# Fitting a minibinder to an FMN-binding protein

The site posed a problem of mixed chemistry: aromatic and aliphatic side chains lay among histidines, positive charges and exposed backbone. A binder had to cover the nonpolar surface without leaving buried polar groups unpartnered. The target was the pyridoxamine 5'-phosphate oxidase-like FMN-binding protein of Amycolatopsis methanolica, and the binder was a 78-residue miniprotein that faced it with two helices and their connecting loop.

Target sequence: MNPEEVAEFLHAGHTALVASHRSDRTIHLVPMWYEIVDGNPSMWSFARSQKVLNLRRDPTVTVLVEAGSEYQELRGVQLTGKARIVDDPAEVLRIGAQIHRKYNAPAEAGPQELPEALRRQAAKRVVIVVTVDRTASWDHRKLGGGY

Starting binder: NDDDDVEAFRESLKRAIDVVERSGPDEEEPVDNFNFFARDNFRNLAPRAGPESARRLRRIYREGLRLVRDIRRRQRQQ

Structure prediction before any mutation:
């Protein structure tokens, strides 16, 4: 994929798989919702979750977003980088609201007011912000029969 | 329109339920996210929908709550 195609794919509402290192060196791998905020993959997470504990200890993170059910339709983006944990309440709410809007329906709804429930959700959470060091992507729809 | 809103709601809940199913039983956050997003979406959509569409939205919402509960129950029995 070119950079514009990567950006469109990452915006499309696919689920991310997020990998972090446990203290025993095994991989913790979980699906997460995310948004690209200020150019950075950003995820809402419970402040005391296993993934936050892992990333505070070792910020090495891999994020995979993929789609397709048929070989010729497979697409994916893998992002490798370092996580930082953001716990400033105003930033947590701001970023969490953007993630909520991305996966919320209907997509054509105008700007939503931040409900009290969203503020309570933000109070439990931090944001994982990824500084991306490496991007890899593939798009099998570009595989022609040009043999 | 109402049919597009109902289908968008169904698809958004399906995505949230998929996250619950693909996570482990000790991951509380996927369930908390589902409960919040499902309730918020339902409360936004139902008041502006016609009566039939509001009933469809309520059915989707209640079925989603039950399915998430059943998924976690099944996972804890493993």

All structures and binding outcomes here were computed, and none was measured. At each step, a script made a mutation in the current lead, the best design up to that point.

## Step 1: Tyrosine in place of Asn33

Asn33, on the binder's second helix, hydrogen-bonded to target Arg125. With tyrosine there, the design came out ahead in the prediction and became the current lead. The new ring rested against target Trp33 and Trp44 and hydrogen-bonded to His100. Binder Arg15 also reached the target's Gly13 backbone and binder Phe37 met target Tyr103, although binder Asp32 lost its hydrogen bond to target Gln121. Tyrosine probably suited this spot by covering aromatic surface while offering the histidine a polar partner.

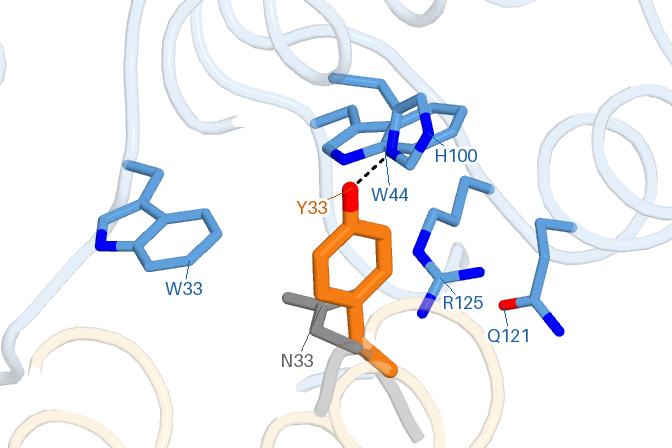
Tyrosine (orange) in place of binder Asn33 (gray), with target Trp33, Trp44, His100, Gln121 and Arg125 in blue. Only one of the repeated predictions is pictured each time, with dashes for its possible hydrogen bonds; the text follows the consensus of the predictions, so the two can differ.

## Step 2: Leucine in place of Val19

Val19, on the binder's first helix, lay against target Pro31 and Trp33. Leucine came out behind and was dropped. It touched the same residues, but binder Arg15, Glu29 and Phe37 lost contacts with target Gly13, Arg125 and Tyr103, respectively. The longer side chain may have nudged the binder out of position.

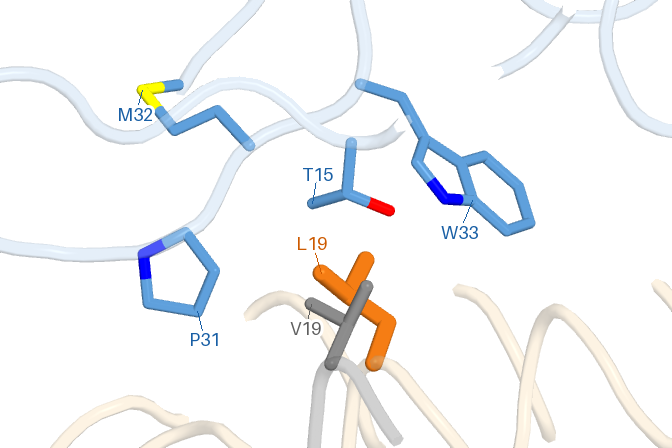
Leucine in place of binder Val19, beside target Thr15, Pro31, Met32 and Trp33.

## Step 3: Alanine in place of Pro30

Pro30, early in the binder's second helix, had no lasting contact with the target. The prediction put alanine ahead, and it joined Tyr33 in the current lead. Alanine made no lasting contact either. Elsewhere, binder Asp32 regained its bond to target Gln121, and binder Asn41 and Leu45 settled against target Asn104 and Ala105, while binder Ser23 left target Pro31. Removing proline's backbone constraint may have let the helix seat better.

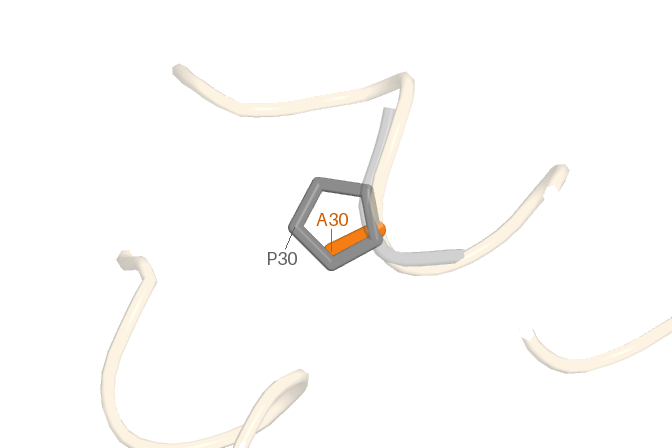
Alanine in place of binder Pro30, with no target residue near enough to be drawn.

## Step 4: Leucine in place of Val19, alongside Ala30

Binder Val19 still touched target Pro31 and Trp33 when leucine was tried in the updated lead. Again the variant came out behind. Leucine kept those contacts, but binder Glu27 parted from target His28, Val30 and Lys51, and binder Asp26 took over the lysine. Both attempts disturbed contacts elsewhere, suggesting little room for extra bulk here.

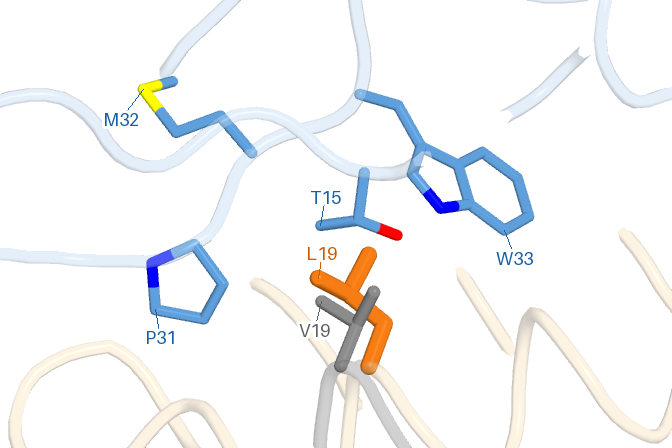
Leucine in place of binder Val19, near target Thr15, Pro31, Met32 and Trp33.

## Step 5: Tyrosine in place of Phe36

Phe36, on the binder's second helix, nestled among target His100, Ala117, Leu118 and Gln121. Tyrosine added only a hydroxyl group. It came out far behind, and the binder could not be placed reliably. The pocket plausibly lacked either the space or a hydrogen-bond partner for that hydroxyl.

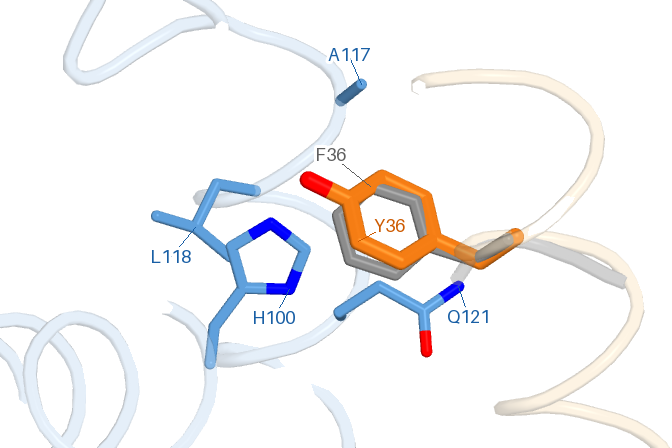
Tyrosine in place of binder Phe36, with target His100, Ala117, Leu118 and Gln121.

## Step 6: Serine in place of Tyr33

Binder Tyr33 lay against target Trp33, Trp44 and His100, hydrogen-bonding to the histidine. Serine fell behind in the prediction, so tyrosine stayed. Like the original asparagine, serine bonded to target Arg125, and binder Phe37 lost touch with target His100. A hydroxyl alone apparently could not replace the ring's reach and surface.

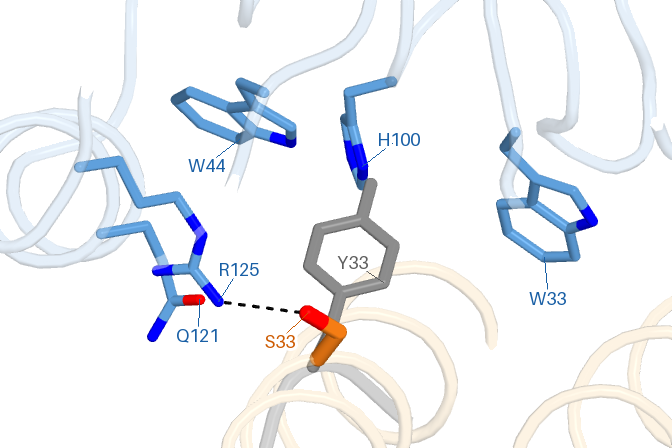
Serine in place of binder Tyr33, with target Trp33, Trp44, His100 and Arg125.

## Step 7: Tyrosine in place of Glu27

From the binder's loop, Glu27 hydrogen-bonded to target His28, touched Val30 and formed a salt bridge with Lys51. The tyrosine variant came out about level, and the current lead was retained. Tyrosine found no steady partner, but neighboring binder Asp26 picked up both His28 and Lys51. That spare carboxylate probably made up for the loss.

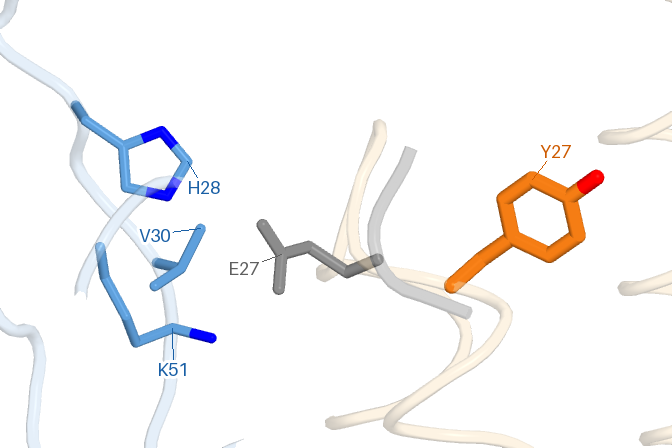
Tyrosine in place of binder Glu27, near target His28, Val30 and Lys51.

## Step 8: Methionine in place of Phe37

Phe37, on the binder's second helix, touched target Trp33, His100, Tyr103 and Asn104. Methionine left the design far behind in the prediction. Of those partners it kept only Asn104, and binder Arg15, Asp40 and Asn41 also lost contacts, despite some gains elsewhere. A slender, flexible chain seemed unable to span this aromatic cluster as the flat ring had.

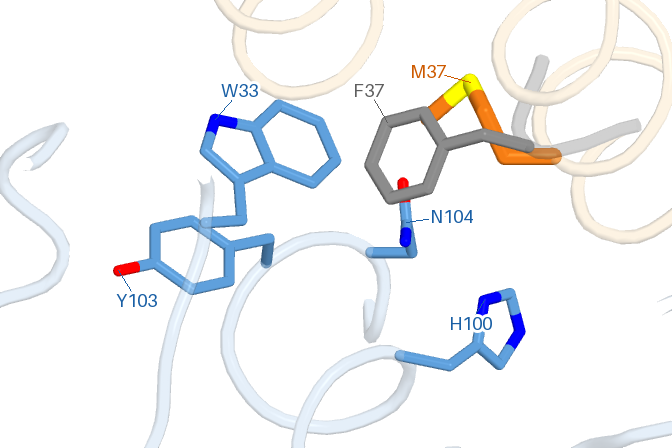
Methionine in place of binder Phe37, with target Trp33, His100, Tyr103 and Asn104.

## Step 9: Glutamine in place of Glu29

Near the start of the binder's second helix, Glu29 lay against target Ser45 and Phe46, hydrogen-bonded to the serine and the Phe46 backbone, and paired with Lys51. Glutamine came out far behind, with no dependable bound arrangement. Since the two side chains are similar in size, the likely cause was the lost charge, or the exchange of an accepting oxygen for a donating amide nitrogen.

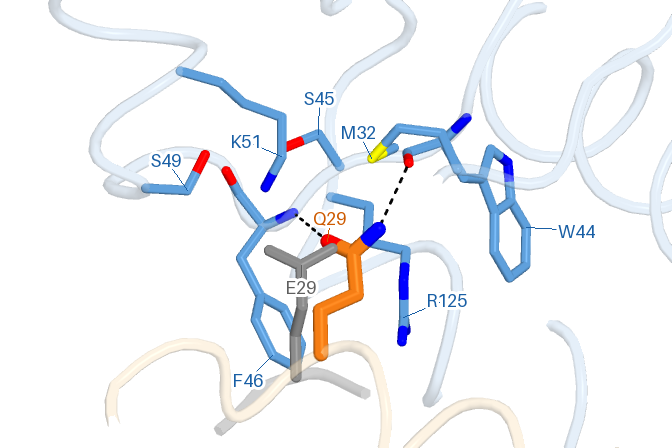
Glutamine in place of binder Glu29, with target residues including Ser45, Phe46, Lys51 and Arg125.

## Step 10: Glycine in place of Asp32

Binder Asp32, a turn further along, formed salt bridges with target Lys124 and Arg125, bonded to Gln121 and touched Phe46. The prediction placed glycine far behind. It held no contact, and binder Glu27 slipped from target His28 and Val30. New backbone bonds from binder Glu29 and Tyr33 did not compensate. Glycine probably both deprived the basic patch of a countercharge and loosened the helix.

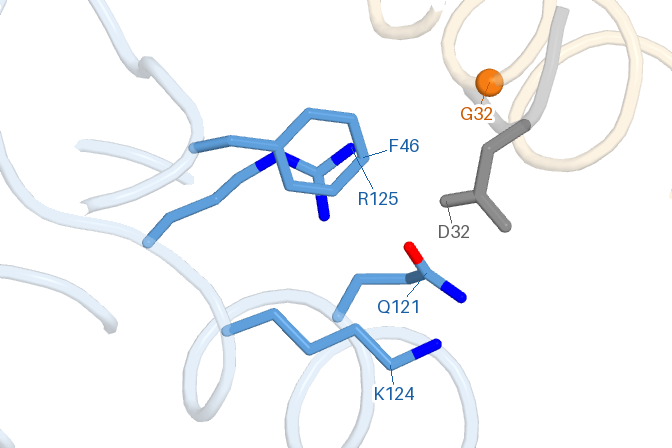
Glycine in place of binder Asp32, with target Phe46, Gln121, Lys124 and Arg125.

## Step 11: Threonine in place of Phe36

Threonine replaced the binder ring that sat between target His100, Ala117, Leu118 and Gln121. This design finished far behind the current lead, and its position on the target was uncertain. Short, polar and branched near the backbone, threonine presumably left the pocket unfilled and suited the helix less well.

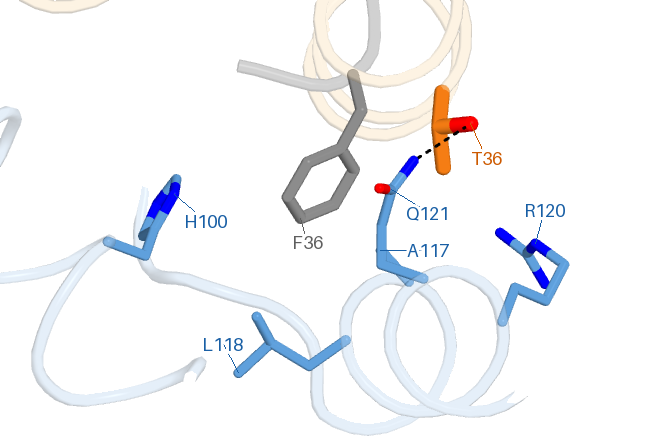
Threonine in place of binder Phe36, with target His100, Ala117, Leu118, Arg120 and Gln121.

## Step 12: Tyrosine in place of Arg15

Arg15 reached from the binder's first helix to hydrogen-bond with the backbone of target Gly13. Tyrosine came out far behind. No trustworthy complex emerged, so the explanation was tentative: a rigid ring may have been unable to follow arginine's flexible path to that backbone.

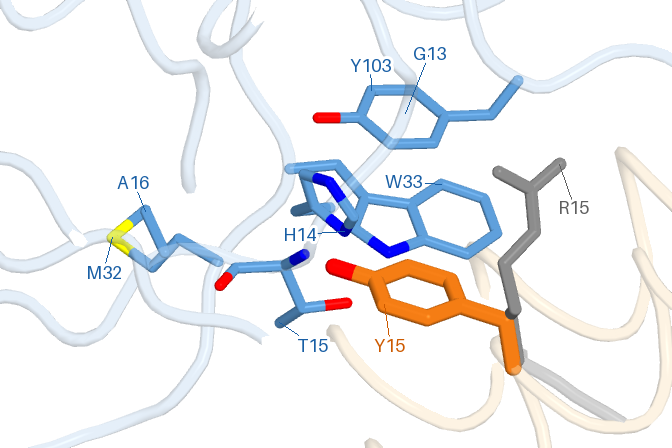
Tyrosine in place of binder Arg15, laid onto the earlier design's pose, with target residues including Gly13, Trp33 and Tyr103.

## Step 13: Methionine in place of Phe36

Methionine offered a flexible, nonpolar alternative to binder Phe36 against target His100, Ala117, Leu118 and Gln121. In the prediction it landed far behind. It reached only Leu118 and Gln121, and binder Asp40 lost its hold on target His100 as well. The ring seemed to be needed to fill the pocket across to the histidine.

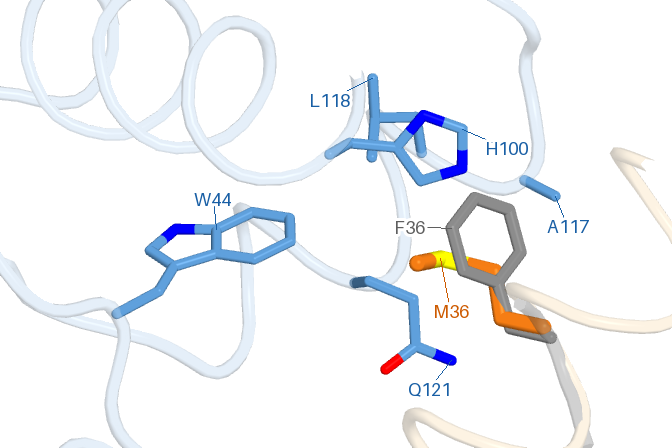
Methionine in place of binder Phe36, with target Trp44, His100, Ala117, Leu118 and Gln121.

## Step 14: Valine in place of Asn44

Asn44, late in the binder's second helix, only grazed target Ala109. Valine came out far behind. It lay more firmly against Ala109, but binder Ser12, Asp32 and Asn41 lost contacts with target Tyr103, Gln121 and Asn104, respectively. Valine's branching, often awkward in helices, may have cost more than the local contact gained.

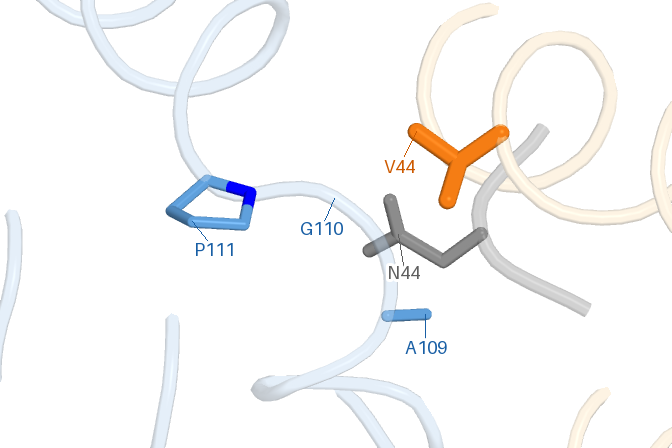
Valine in place of binder Asn44, beside target Ala109, Gly110 and Pro111.

## Step 15: Isoleucine in place of Ala8

Ala8, on the binder's first helix, rested against target Pro106. With isoleucine, the design dropped far behind in the prediction. The contact shifted to target Ala105, and binder Ser12 lost its bond to the target's Tyr103 backbone. The larger side chain probably hindered the helix's close approach to this target loop.

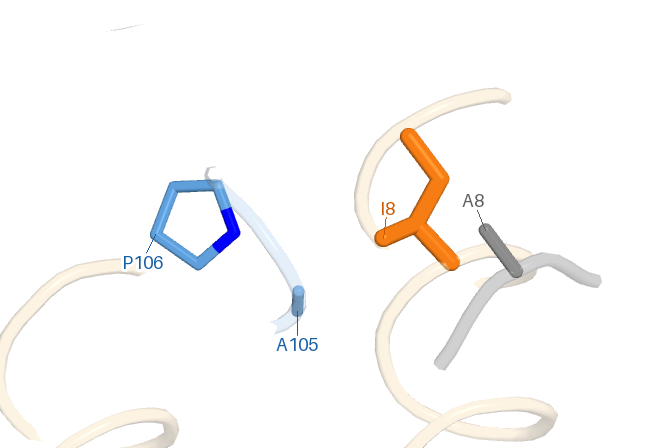
Isoleucine in place of binder Ala8, beside target Ala105 and Pro106.

## Step 16: Alanine in place of Ser12

Ser12, on the same binder helix, hydrogen-bonded to the backbone of target Tyr103. Alanine came out ahead and was carried forward with Ala30 and Tyr33. It merely brushed target Trp33, Tyr103 and Ala105, and nothing changed elsewhere, so the contacts did not explain the gain. Alanine's preference for helices, or its easier burial, may have outweighed the lost bond.

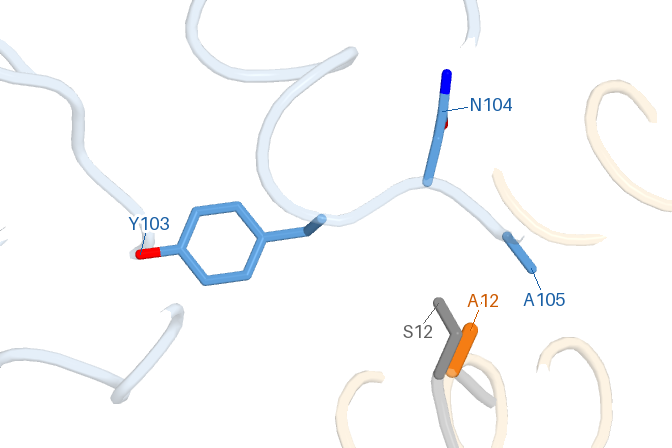
Alanine in place of binder Ser12, near target Tyr103, Asn104 and Ala105.

## Step 17: Aspartate in place of Tyr33

In the new lead, binder Tyr33 still touched target Trp33 and Trp44 and bonded to His100. Aspartate came out far behind. It formed a salt bridge with target Arg125 but gave up the tyrosine's contacts, and binder Phe37 lost target His100. As with asparagine and serine, engaging the arginine appeared to be a poor trade for covering the tryptophans.

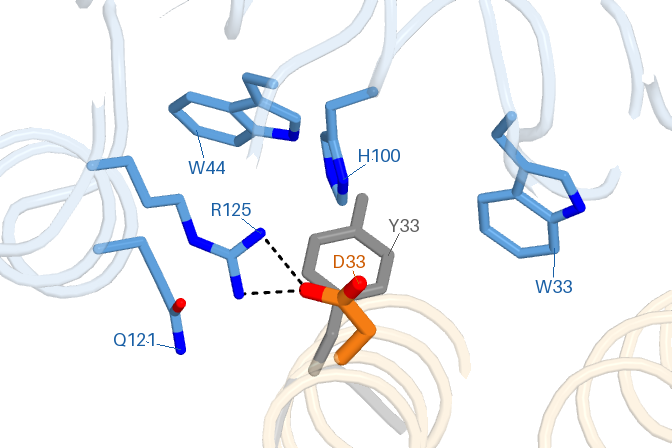
Aspartate in place of binder Tyr33, with target Trp33, Trp44, His100 and Arg125.

## Step 18: Leucine in place of Phe36

Leucine put a branched aliphatic group where binder Phe36 met target His100, Ala117, Leu118 and Gln121. The prediction left it far behind, without a reliable placement. Together with the tyrosine, threonine and methionine results, this suggested that the pocket favored the particular size and flatness of a plain phenyl ring.

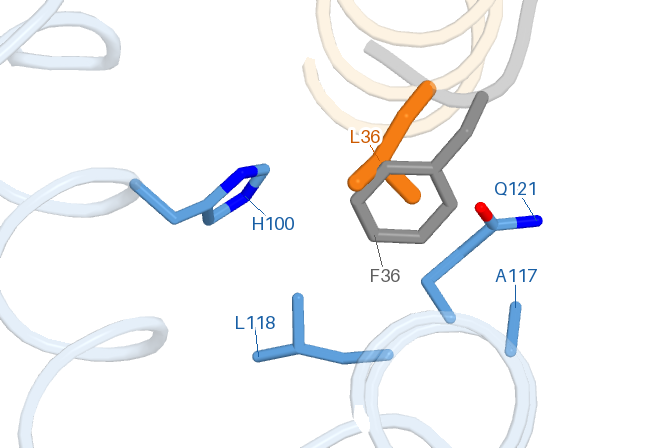
Leucine in place of binder Phe36, with target His100, Ala117, Leu118 and Gln121.

## The resulting design

The best design was the lead from step 16, with alanine in place of Ser12, alanine in place of Pro30 and tyrosine in place of Asn33. It came out far ahead of the starting binder, and its interface was predicted with confidence.

Final binder: NDDDDVEAFREALKRAIDVVERSGPDEEEAVDYFNFFARDNFRNLAPRAGPESARRLRRIYREGLRLVRDIRRRQRQQ

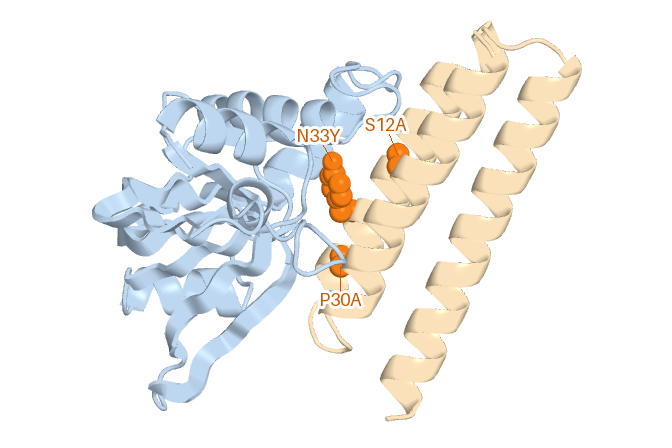
The final complex, with the target pale blue, the binder pale orange and the side chains that differ from the start as orange spheres.

## What the predictions favored

The modelled interface centered on aromatic residues of the binder's second helix. The predictions favored tyrosine at 33, covering target Trp33 and Trp44 and bonding to His100; phenylalanine at 36, between His100, Ala117, Leu118 and Gln121; and phenylalanine at 37, against Trp33, His100, Tyr103 and Asn104.

Beside this core they favored carboxylates, with binder Glu29 at target Ser45, Phe46 and Lys51, and binder Asp32 at target Lys124 and Arg125. Binder Glu27 was replaceable, probably because Asp26 could stand in. Binder Asp40, Asn41 and Arg43 added polar contacts but were never varied.

On the binder's first helix, the preference was for arginine at 15, reaching the target backbone, and for compact side chains around it: alanine at 8 and 12, and valine at 19. Alanine was also preferred to proline at binder position 30, despite having no steady partner.

The changes to avoid in the binder, by these predictions, were removing a core ring, adding a hydroxyl at 36, losing the acid at 29 or 32, adding bulk at 8 or 19, and placing tyrosine at 15 or valine at 44. A new contact alone was no guarantee of better predicted binding.